A protein surface that mixes exposed hydrocarbon with charged side chains poses a double problem: a binder must cover the nonpolar patches closely while leaving the charges either paired or in water. The site on this target, a polymerase nucleotidyl transferase domain-containing protein from Methanothrix, was such a surface, with leucines and aromatic rings lying among glutamates and an arginine. All structures and binding effects described here were predicted by computation, and none was measured in a laboratory.

Target sequence: MQFLAEPSWKKRVLGVLLYGSWARGDAGPDSDIDLCLVAPVAEDRAGLWREFVSHLRSEKYDLRIFEILPLYIKMAVIEEGSVLWSRDILELYEYFYPFRREWDDQKHRHTLSAGEVKELISAARRTRAGGGP

Starting antibody Fv: VH: QVQLVQSGAEVKKPGSSVKVSCKASGYDFAIIKTHWVRQAPGQGLEWMGEIFAFNGETDYNQRFKGRVTITADESTSTAYMELSSLRSEDTAVYYCARFKGLGVLILDIWGQGTLVTVSS VL: DIVMTQTPLSLSVTPGQPASISCRSSQSLVLPRGVSSLHWYLQKPGQSPQLLIYEASTRFSGVPDRFSGSGSGTDFTLKISRVEAEDVGVYYCMQTLQSPWTFGQGTKLEIK

This is the structural model for those sequences.
């Protein structure tokens, strides 16, 4: 991930997180490595996605863009993911904070049933590489 | 269940080294950072450093940088803290703790602590 | 390093009475979006520290509502509305704004 330290990348990428099967404990030897790219100010996220993938040199990585994910999947990344790289760990933490507040507020207003919780977890696990739908 | 289990108490002589182990279970050790904090008898808590097992990256409190080495073994989900050139003031309980993640910058699960006694 | 100063260093409280612990930092712990990177831990006798309050005022899961935190900037307070026997131990504030992470000296809470 050394290329992320270059100024052009630091300006566009706030962080890179590991999540998915590794966070769920489901990772096997053939499991994709789920990466989430956090790029709050990027104007061309598809182009940024393609540039990032060109540096990976491995087909095991499954890259998603944080900003296009639905909130419940964003929260799975925040709560279960781990930071592989960040230009500034405090900036990333502060960027995540409004999403945490929104999620807590929705959760308190809407008591989720056991079935609803299961469905949210199942939906998060069905998320795939290559950006949003 | 999530837990951190540390190695047993040790008695060491000044000038020697100690290596304390911290075995994680119930979560993905490789992608969640492990921190080390110590507490001298009757004293407060002192942060020593952290490790990200996935890539081996560490950050050390400068007070210990020359003497502390933190490592991790992903295959056994075990972190290690080695403190060299021991002095009597290194007598302390050494804790490992789990970093909760970037959702909140805190240590949410702690090991049971390992007493290291340094005496002549 | 950010210096964290707690007062008092020792408290003796009659069961059922309130307790208040102060923590002051050498610099502001507030990030631009208003979150305070200040947390409270309790270490009961013979035990490891346990998280009570994070981000100045949010109770950690399973922490009774008699515990509350407040404050911003450099001045923070932990309050226990009605002290119980199980609340004895040493209370620490901790900052995570910058490395190295630092703790206050601790406040020992005892029952009269």
């Amino acid at each position: 991930m050394q290329f992320l330290a270059e100024p052009s990348w630091k300006k566009r990428v706030l962080g890179v997180l590991l999540y998915g099967s590794w966070a769920r404990g489901d990772a096997g030897p053939d499991s994709d490595i789920d990466l989430c790219l956090v790029a709050p100010v990027a104007e061309d996220r598809a182009g940024l996605w393609r540039e990032f993938v060109s540096h990976l040199r491995s087909e095991k990585y499954d890259l998603r863009i944080f900003e296009i994910l639905p909130l419940y999947i964003k929260m799975a990344v925040i709560e279960e993911g781990s930071v592989l790289w960040s230009r500034d760990i405090l900036e990333l933490y502060e960027y995540f904070y409004p999403f945490r507040r929104e999620w807590d507020d929705q959760k308190h207003r809407h008591t989720l049933s056991a079935g609803e919780v299961k469905e949210l977890i199942s939906a998060a696990r069905r998320t795939r590489a290559g950006g949003g739908p | 269940q999530v837990q951190l289990v540390q190695s047993g108490a040790e008695v060491k002589k000044p000038g020697s080294s100690v290596k304390v182990s911290c075995k994680a279970s119930g979560y993905d050790f490789a992608i969640i950072k492990t921190h080390w904090v110590r507490q001298a008898p009757g004293q407060g808590l002192e942060w020593m450093g952290e490790i990200f097992a996935f890539n081996g990256e560490t950050d050390y409190n400068q007070r210990f940088k020359g003497r502390v080495t933190i490592t991790a073994d992903e295959s056994t989900s075990t972190a290690y803290m080695e403190l060299s050139s021991l002095r009597s003031e290194d007598t302390a309980v050494y804790y490992c703790a789990r970093f909760k993640g970037l959702g909140v910058l805190i240590l949410d699960i702690w090991g049971q602590g390992t007493l290291v006694t340094v005496s002549s | 390093d950010i210096v964290m100063t707690q007062t008092p260093l020792s408290l003796s409280v009659t069961p059922g009475q309130p307790a208040s612990i102060s923590c002051r930092s050498s610099q502001s712990l507030v990030l631009p979006r208003g979150v305070s990177s200040l947390h409270w831990y309790l270490q009961k006798p013979g035990q490891s520290p346990q998280l009570l309050i994070y981000e100045a005022s949010t109770r950690f899961s399973g922490v009774p509502d008699r515990f509350s935190g407040s404050g911003s900037g450099t001045d923070f307070t932990l309050k226990i509305s009605r002290v119980e026997a199980e609340d004895v131990g040493v209370y620490y504030c901790m900052q995570t704004l910058q490395s190295p992470w630092t703790f206050g000296q601790g406040t020992k809470l005892e029952i009269k």

Binder residues carry the prefix HC (heavy chain) or LC (light chain), and residues without a prefix belong to the target. Numbering is sequential along each chain and follows no antibody scheme.

In the starting model, HC I31, HC F52 and HC F54 covered a strand patch formed by L18, S82 and L84, while HC L102 reached between V83 and the helical residues I89, L92 and F96. The light chain lay along the helical stretch from L90 to R100. Each mutant was built on the best design so far, the incumbent, and compared with it.

LC Y54V was disfavored by the calculation. This framework tyrosine had only grazed R100, yet with valine in its place the complex could not be modelled reliably. So light a contact hardly explained the loss, and the ring may instead have supported the neighboring binder loops.

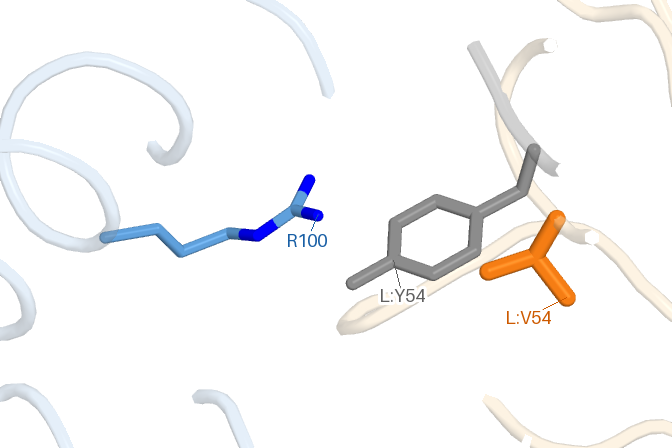
LC Y54V is shown near R100, with the old side chain in gray, the new one in orange and the target's residues in blue. Throughout, dashed lines are the polar contacts of just the one model drawn; only those that persist from model to model count as bonds in the text.

LC L97Y underperformed severely in silico. The CDR-L3 leucine had rested against L90, whereas the tyrosine mutant gave no dependable binding geometry. A long, rigid ring may not have fitted where two aliphatic side chains had met.

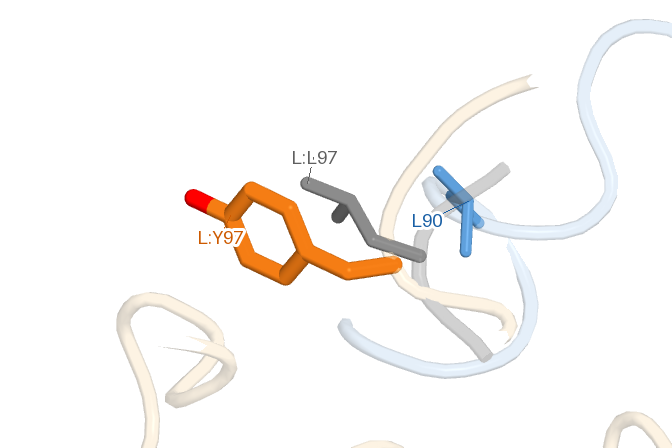
LC L97Y is shown beside the target's L90.

With HC D28N, the modelled interface improved. The aspartate in CDR-H1 had merely brushed W22, but asparagine formed a hydrogen bond to that residue's backbone. The two side chains are nearly the same size, and the amide can donate a hydrogen bond where a carboxylate can only accept, which plausibly accounted for the gain. This mutant became the incumbent.

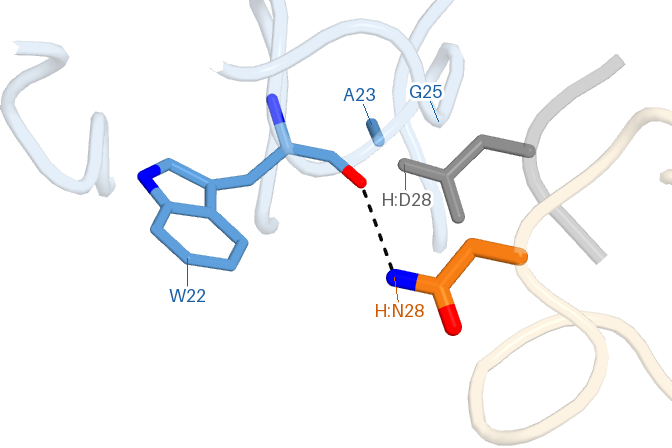
HC D28N is shown with target residues W22, A23 and G25.

HC L102V + LC T96W outperformed the incumbent in silico. In CDR-H3, the leucine had been touching V83 and F96 in the incumbent's model, and valine met L92 as well. In CDR-L3, threonine had scarcely reached L90, whereas tryptophan lay against both L90 and Y93. Elsewhere, LC L31 gained contact with E94 and LC R33 gained a hydrogen bond to the E94 backbone, while HC I31 lost its backbone hydrogen bond to S82.

A compact side chain in the recess and a broad ring on the helix could each have helped, but their shares could not be separated. Both edits were carried forward.

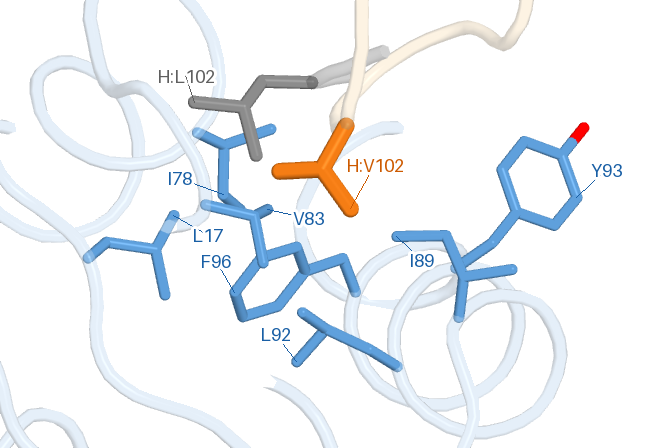
HC L102V is shown among L17, I78, V83, I89, L92, Y93 and F96 of the target.

LC Y54F left the modelled interface essentially unchanged. Phenylalanine skimmed R100 just as tyrosine had. Read alongside the valine mutant, this suggested that the aromatic ring mattered here and its hydroxyl did not. The incumbent kept its tyrosine.

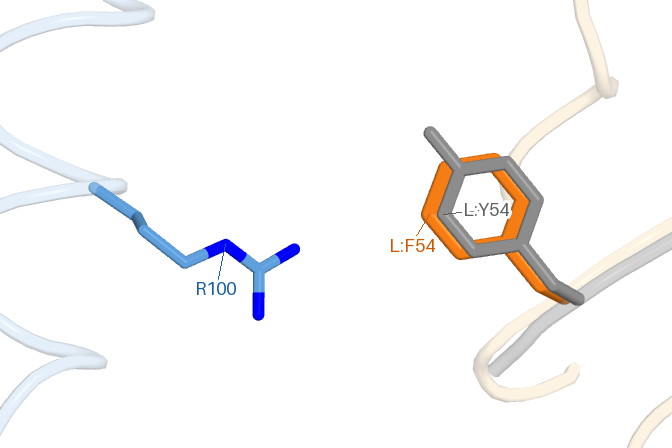
LC Y54F is shown next to the target's R100.

The modelled interface deteriorated with LC R33F. The CDR-L1 arginine had lain along E94, Y97 and P98, with hydrogen bonds both from its own backbone to E94 and to the backbone of E94. Phenylalanine kept the packing against Y97 and P98 but lost E94 altogether. The lost bonds were not necessarily the cause, since a bulky nonpolar group may simply have been ill suited to a position beside a glutamate.

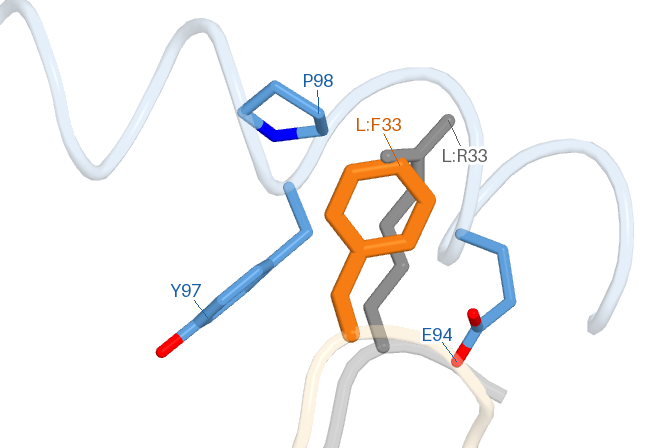
LC R33F is shown with target residues E94, Y97 and P98.

The calculation disfavored HC L105Y. Leucine at this CDR-H3 position had packed against Y93. Tyrosine kept that contact and added I89, and HC I31 recovered its backbone hydrogen bond to S82. These contacts did not explain the outcome, a reminder that touching more of the target need not mean fitting it better.

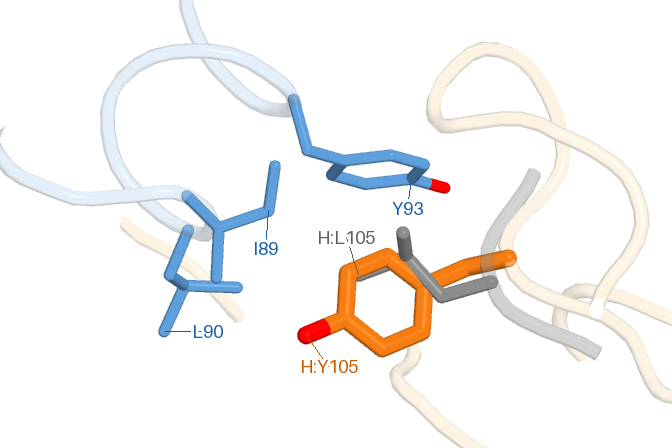
HC L105Y is shown facing I89, L90 and Y93 of the target.

HC V102F underperformed in silico. Valine had nestled against V83, L92 and F96, but phenylalanine retained only V83. The larger side chain thus reached less of the recess, which suggested that its ring was too big to settle inside.

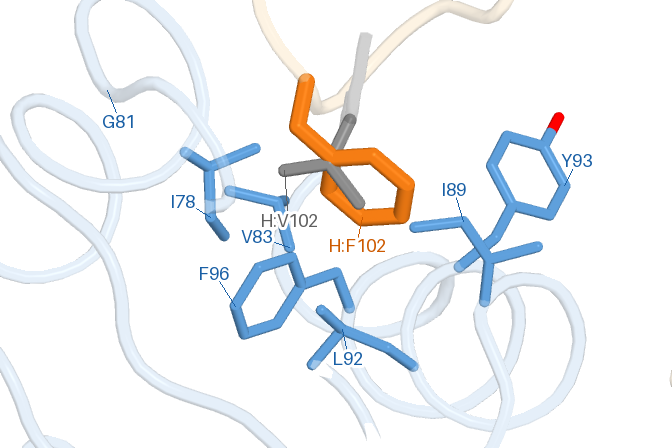
HC V102F is shown amid target residues including V83, I89, L92 and F96.

With HC L105T, the modelled interface deteriorated. Threonine still touched Y93, as leucine had, so no lost partner accounted for the result. Being shorter and partly polar, it probably covered the ring less well. With tyrosine also disfavored, the position appeared to prefer a medium-sized, wholly nonpolar side chain.

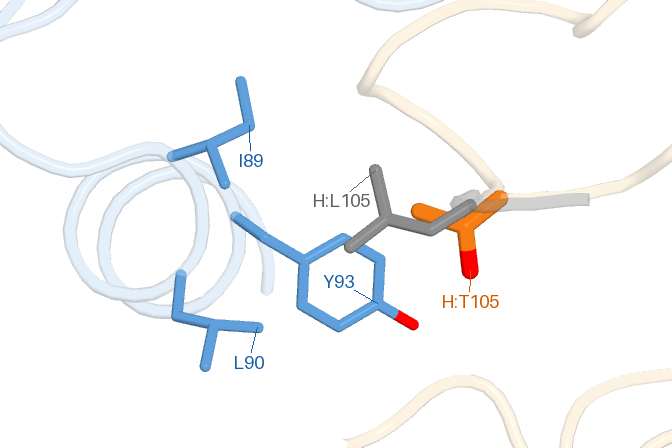
HC L105T is shown with target residues I89, L90 and Y93.

HC F54N was neither favored nor disfavored by the calculation. The CDR-H2 phenylalanine had leaned on L84, and asparagine made no persistent contact with the target. That packing apparently contributed little, perhaps because HC F52 also covered L84. The edit was not retained.

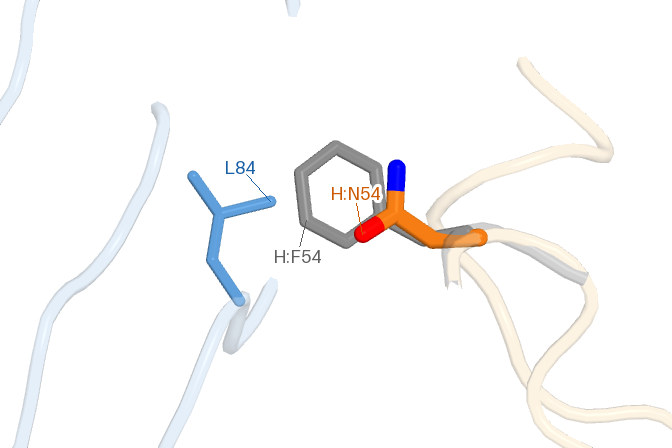
HC F54N is shown beside the target's L84.

HC V102P was favored by the calculation. Proline preserved valine's contacts with V83, L92 and F96 and also reached L17. Its compact ring seemed to suit the recess, and because proline restricts its own backbone, it may also have steadied CDR-H3 in a suitable shape. This mutant became the incumbent.

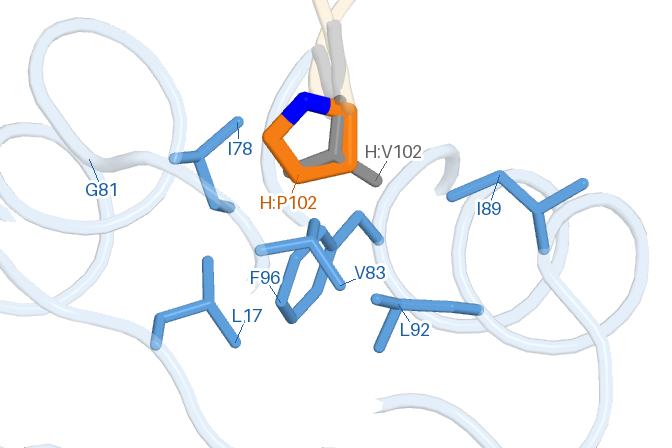
HC V102P is shown among target residues including L17, V83, L92 and F96.

HC V104R + LC R33L underperformed the incumbent in silico. The CDR-H3 valine had made only glancing contact with Y93 and R100. Arginine there formed a salt bridge with E79 but also pressed against R100, bringing like charges together. In the light chain, leucine kept its own backbone hydrogen bond to E94 and the packing against E94 and P98, but lost Y97 and the bond to the E94 backbone. Charge repulsion, a nonpolar residue beside E94, or both could have been responsible, and neither edit was kept.

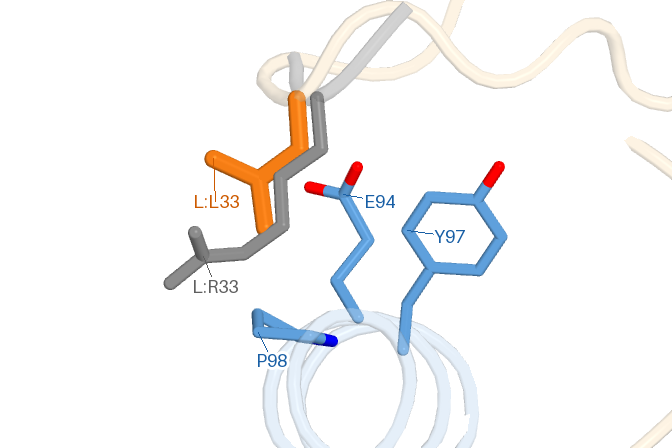
LC R33L is shown alongside E94, Y97 and P98 of the target.

LC R33N performed about as well as the incumbent in silico. Asparagine touched only Y97, giving up arginine's hydrogen bonds and its packing against E94 and P98. Those contacts therefore seemed dispensable, and the contrast with phenylalanine pointed to polarity as the more relevant property. Arginine stayed in place.

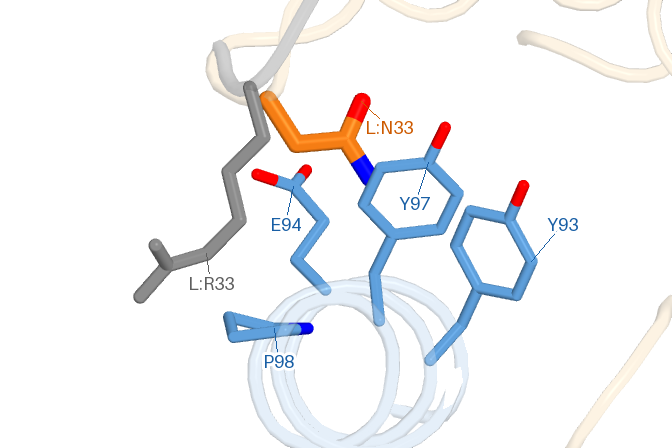
LC R33N is shown with target residues Y93, E94, Y97 and P98.

HC N28G + LC E55K was strongly disfavored by the calculation. In the incumbent, the asparagine had bonded to the W22 backbone, while the CDR-L2 glutamate had formed a hydrogen bond with Y93 and a salt bridge with R100. The mutant could not be placed on the target with confidence, so its contacts were unknown. Glycine would remove the bonding amide, and lysine would set a positive charge near R100, but the pairing left the cost of each unresolved.

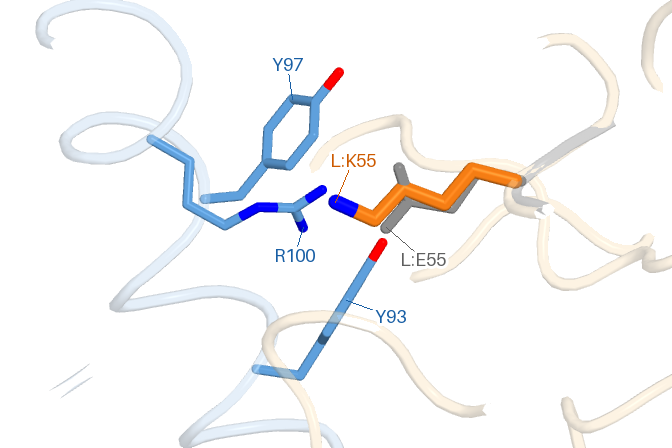
LC E55K is shown near Y93, Y97 and R100, with the mutant superimposed on the earlier design's pose.

The modelled interface deteriorated with HC F52W. Tryptophan contacted L84 as the CDR-H2 phenylalanine had, but HC F54 lost its contact with L84 and LC P32 lost its contact with E94. Changes in both chains suggested that the larger ring had shifted how the antibody sat on the target.

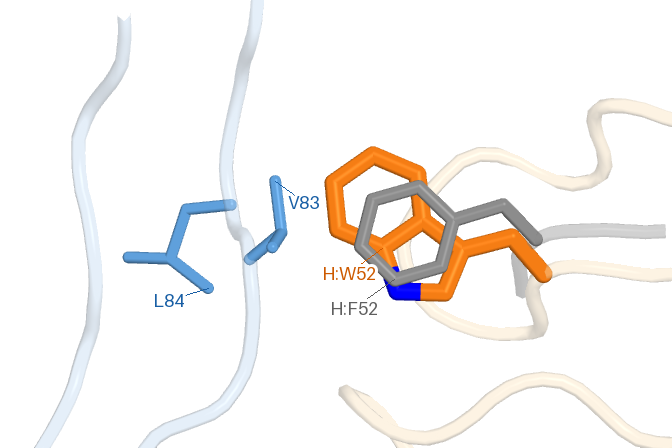
HC F52W is shown beside target residues V83 and L84.

The best design of the series differed from the start by HC D28N + HC L102P + LC T96W. It far outperformed the starting antibody in silico, and its interface was predicted with confidence.

Final Fv: VH: QVQLVQSGAEVKKPGSSVKVSCKASGYNFAIIKTHWVRQAPGQGLEWMGEIFAFNGETDYNQRFKGRVTITADESTSTAYMELSSLRSEDTAVYYCARFKGPGVLILDIWGQGTLVTVSS VL: DIVMTQTPLSLSVTPGQPASISCRSSQSLVLPRGVSSLHWYLQKPGQSPQLLIYEASTRFSGVPDRFSGSGSGTDFTLKISRVEAEDVGVYYCMQWLQSPWTFGQGTKLEIK

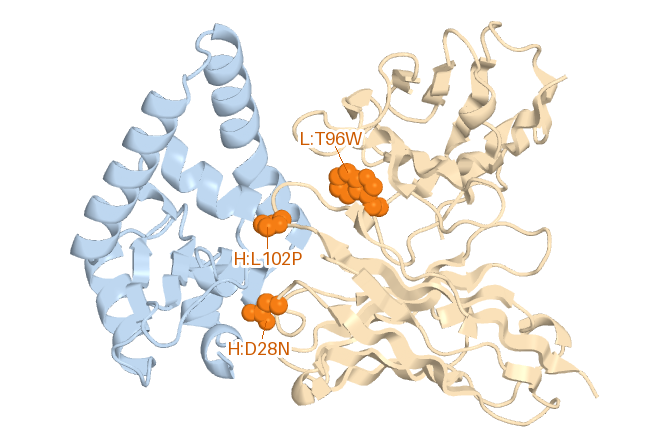
The whole final complex is shown with the target in pale blue, the binder in pale orange and the side chains that differ from the start as orange spheres.

Overall, the predictions favored nonpolar side chains closely matched in size to each part of the site. At HC 102, compact proline did best in the recess lined by L17, V83, L92 and F96. Leucine was preferred at HC 105 against Y93 and at LC 97 near L90, as was phenylalanine at HC 52 against L84. Tryptophan at LC 96 covered L90 and Y93, although it was never assessed alone, and LC 54 appeared to need an aromatic ring.

Among polar positions, the predictions favored a neutral amide at HC 28 for the W22 backbone, and were consistent with keeping glutamate at LC 55 for Y93 and R100. LC 33 accepted either arginine or asparagine, and HC 54 tolerated the loss of its ring. The calculations argued against oversized aromatics at HC 52, HC 102, HC 105 and especially LC 97, against threonine at HC 105, and against phenylalanine at LC 33. More tentatively, since the evidence came only from paired edits, they also argued against adding positive charge near R100.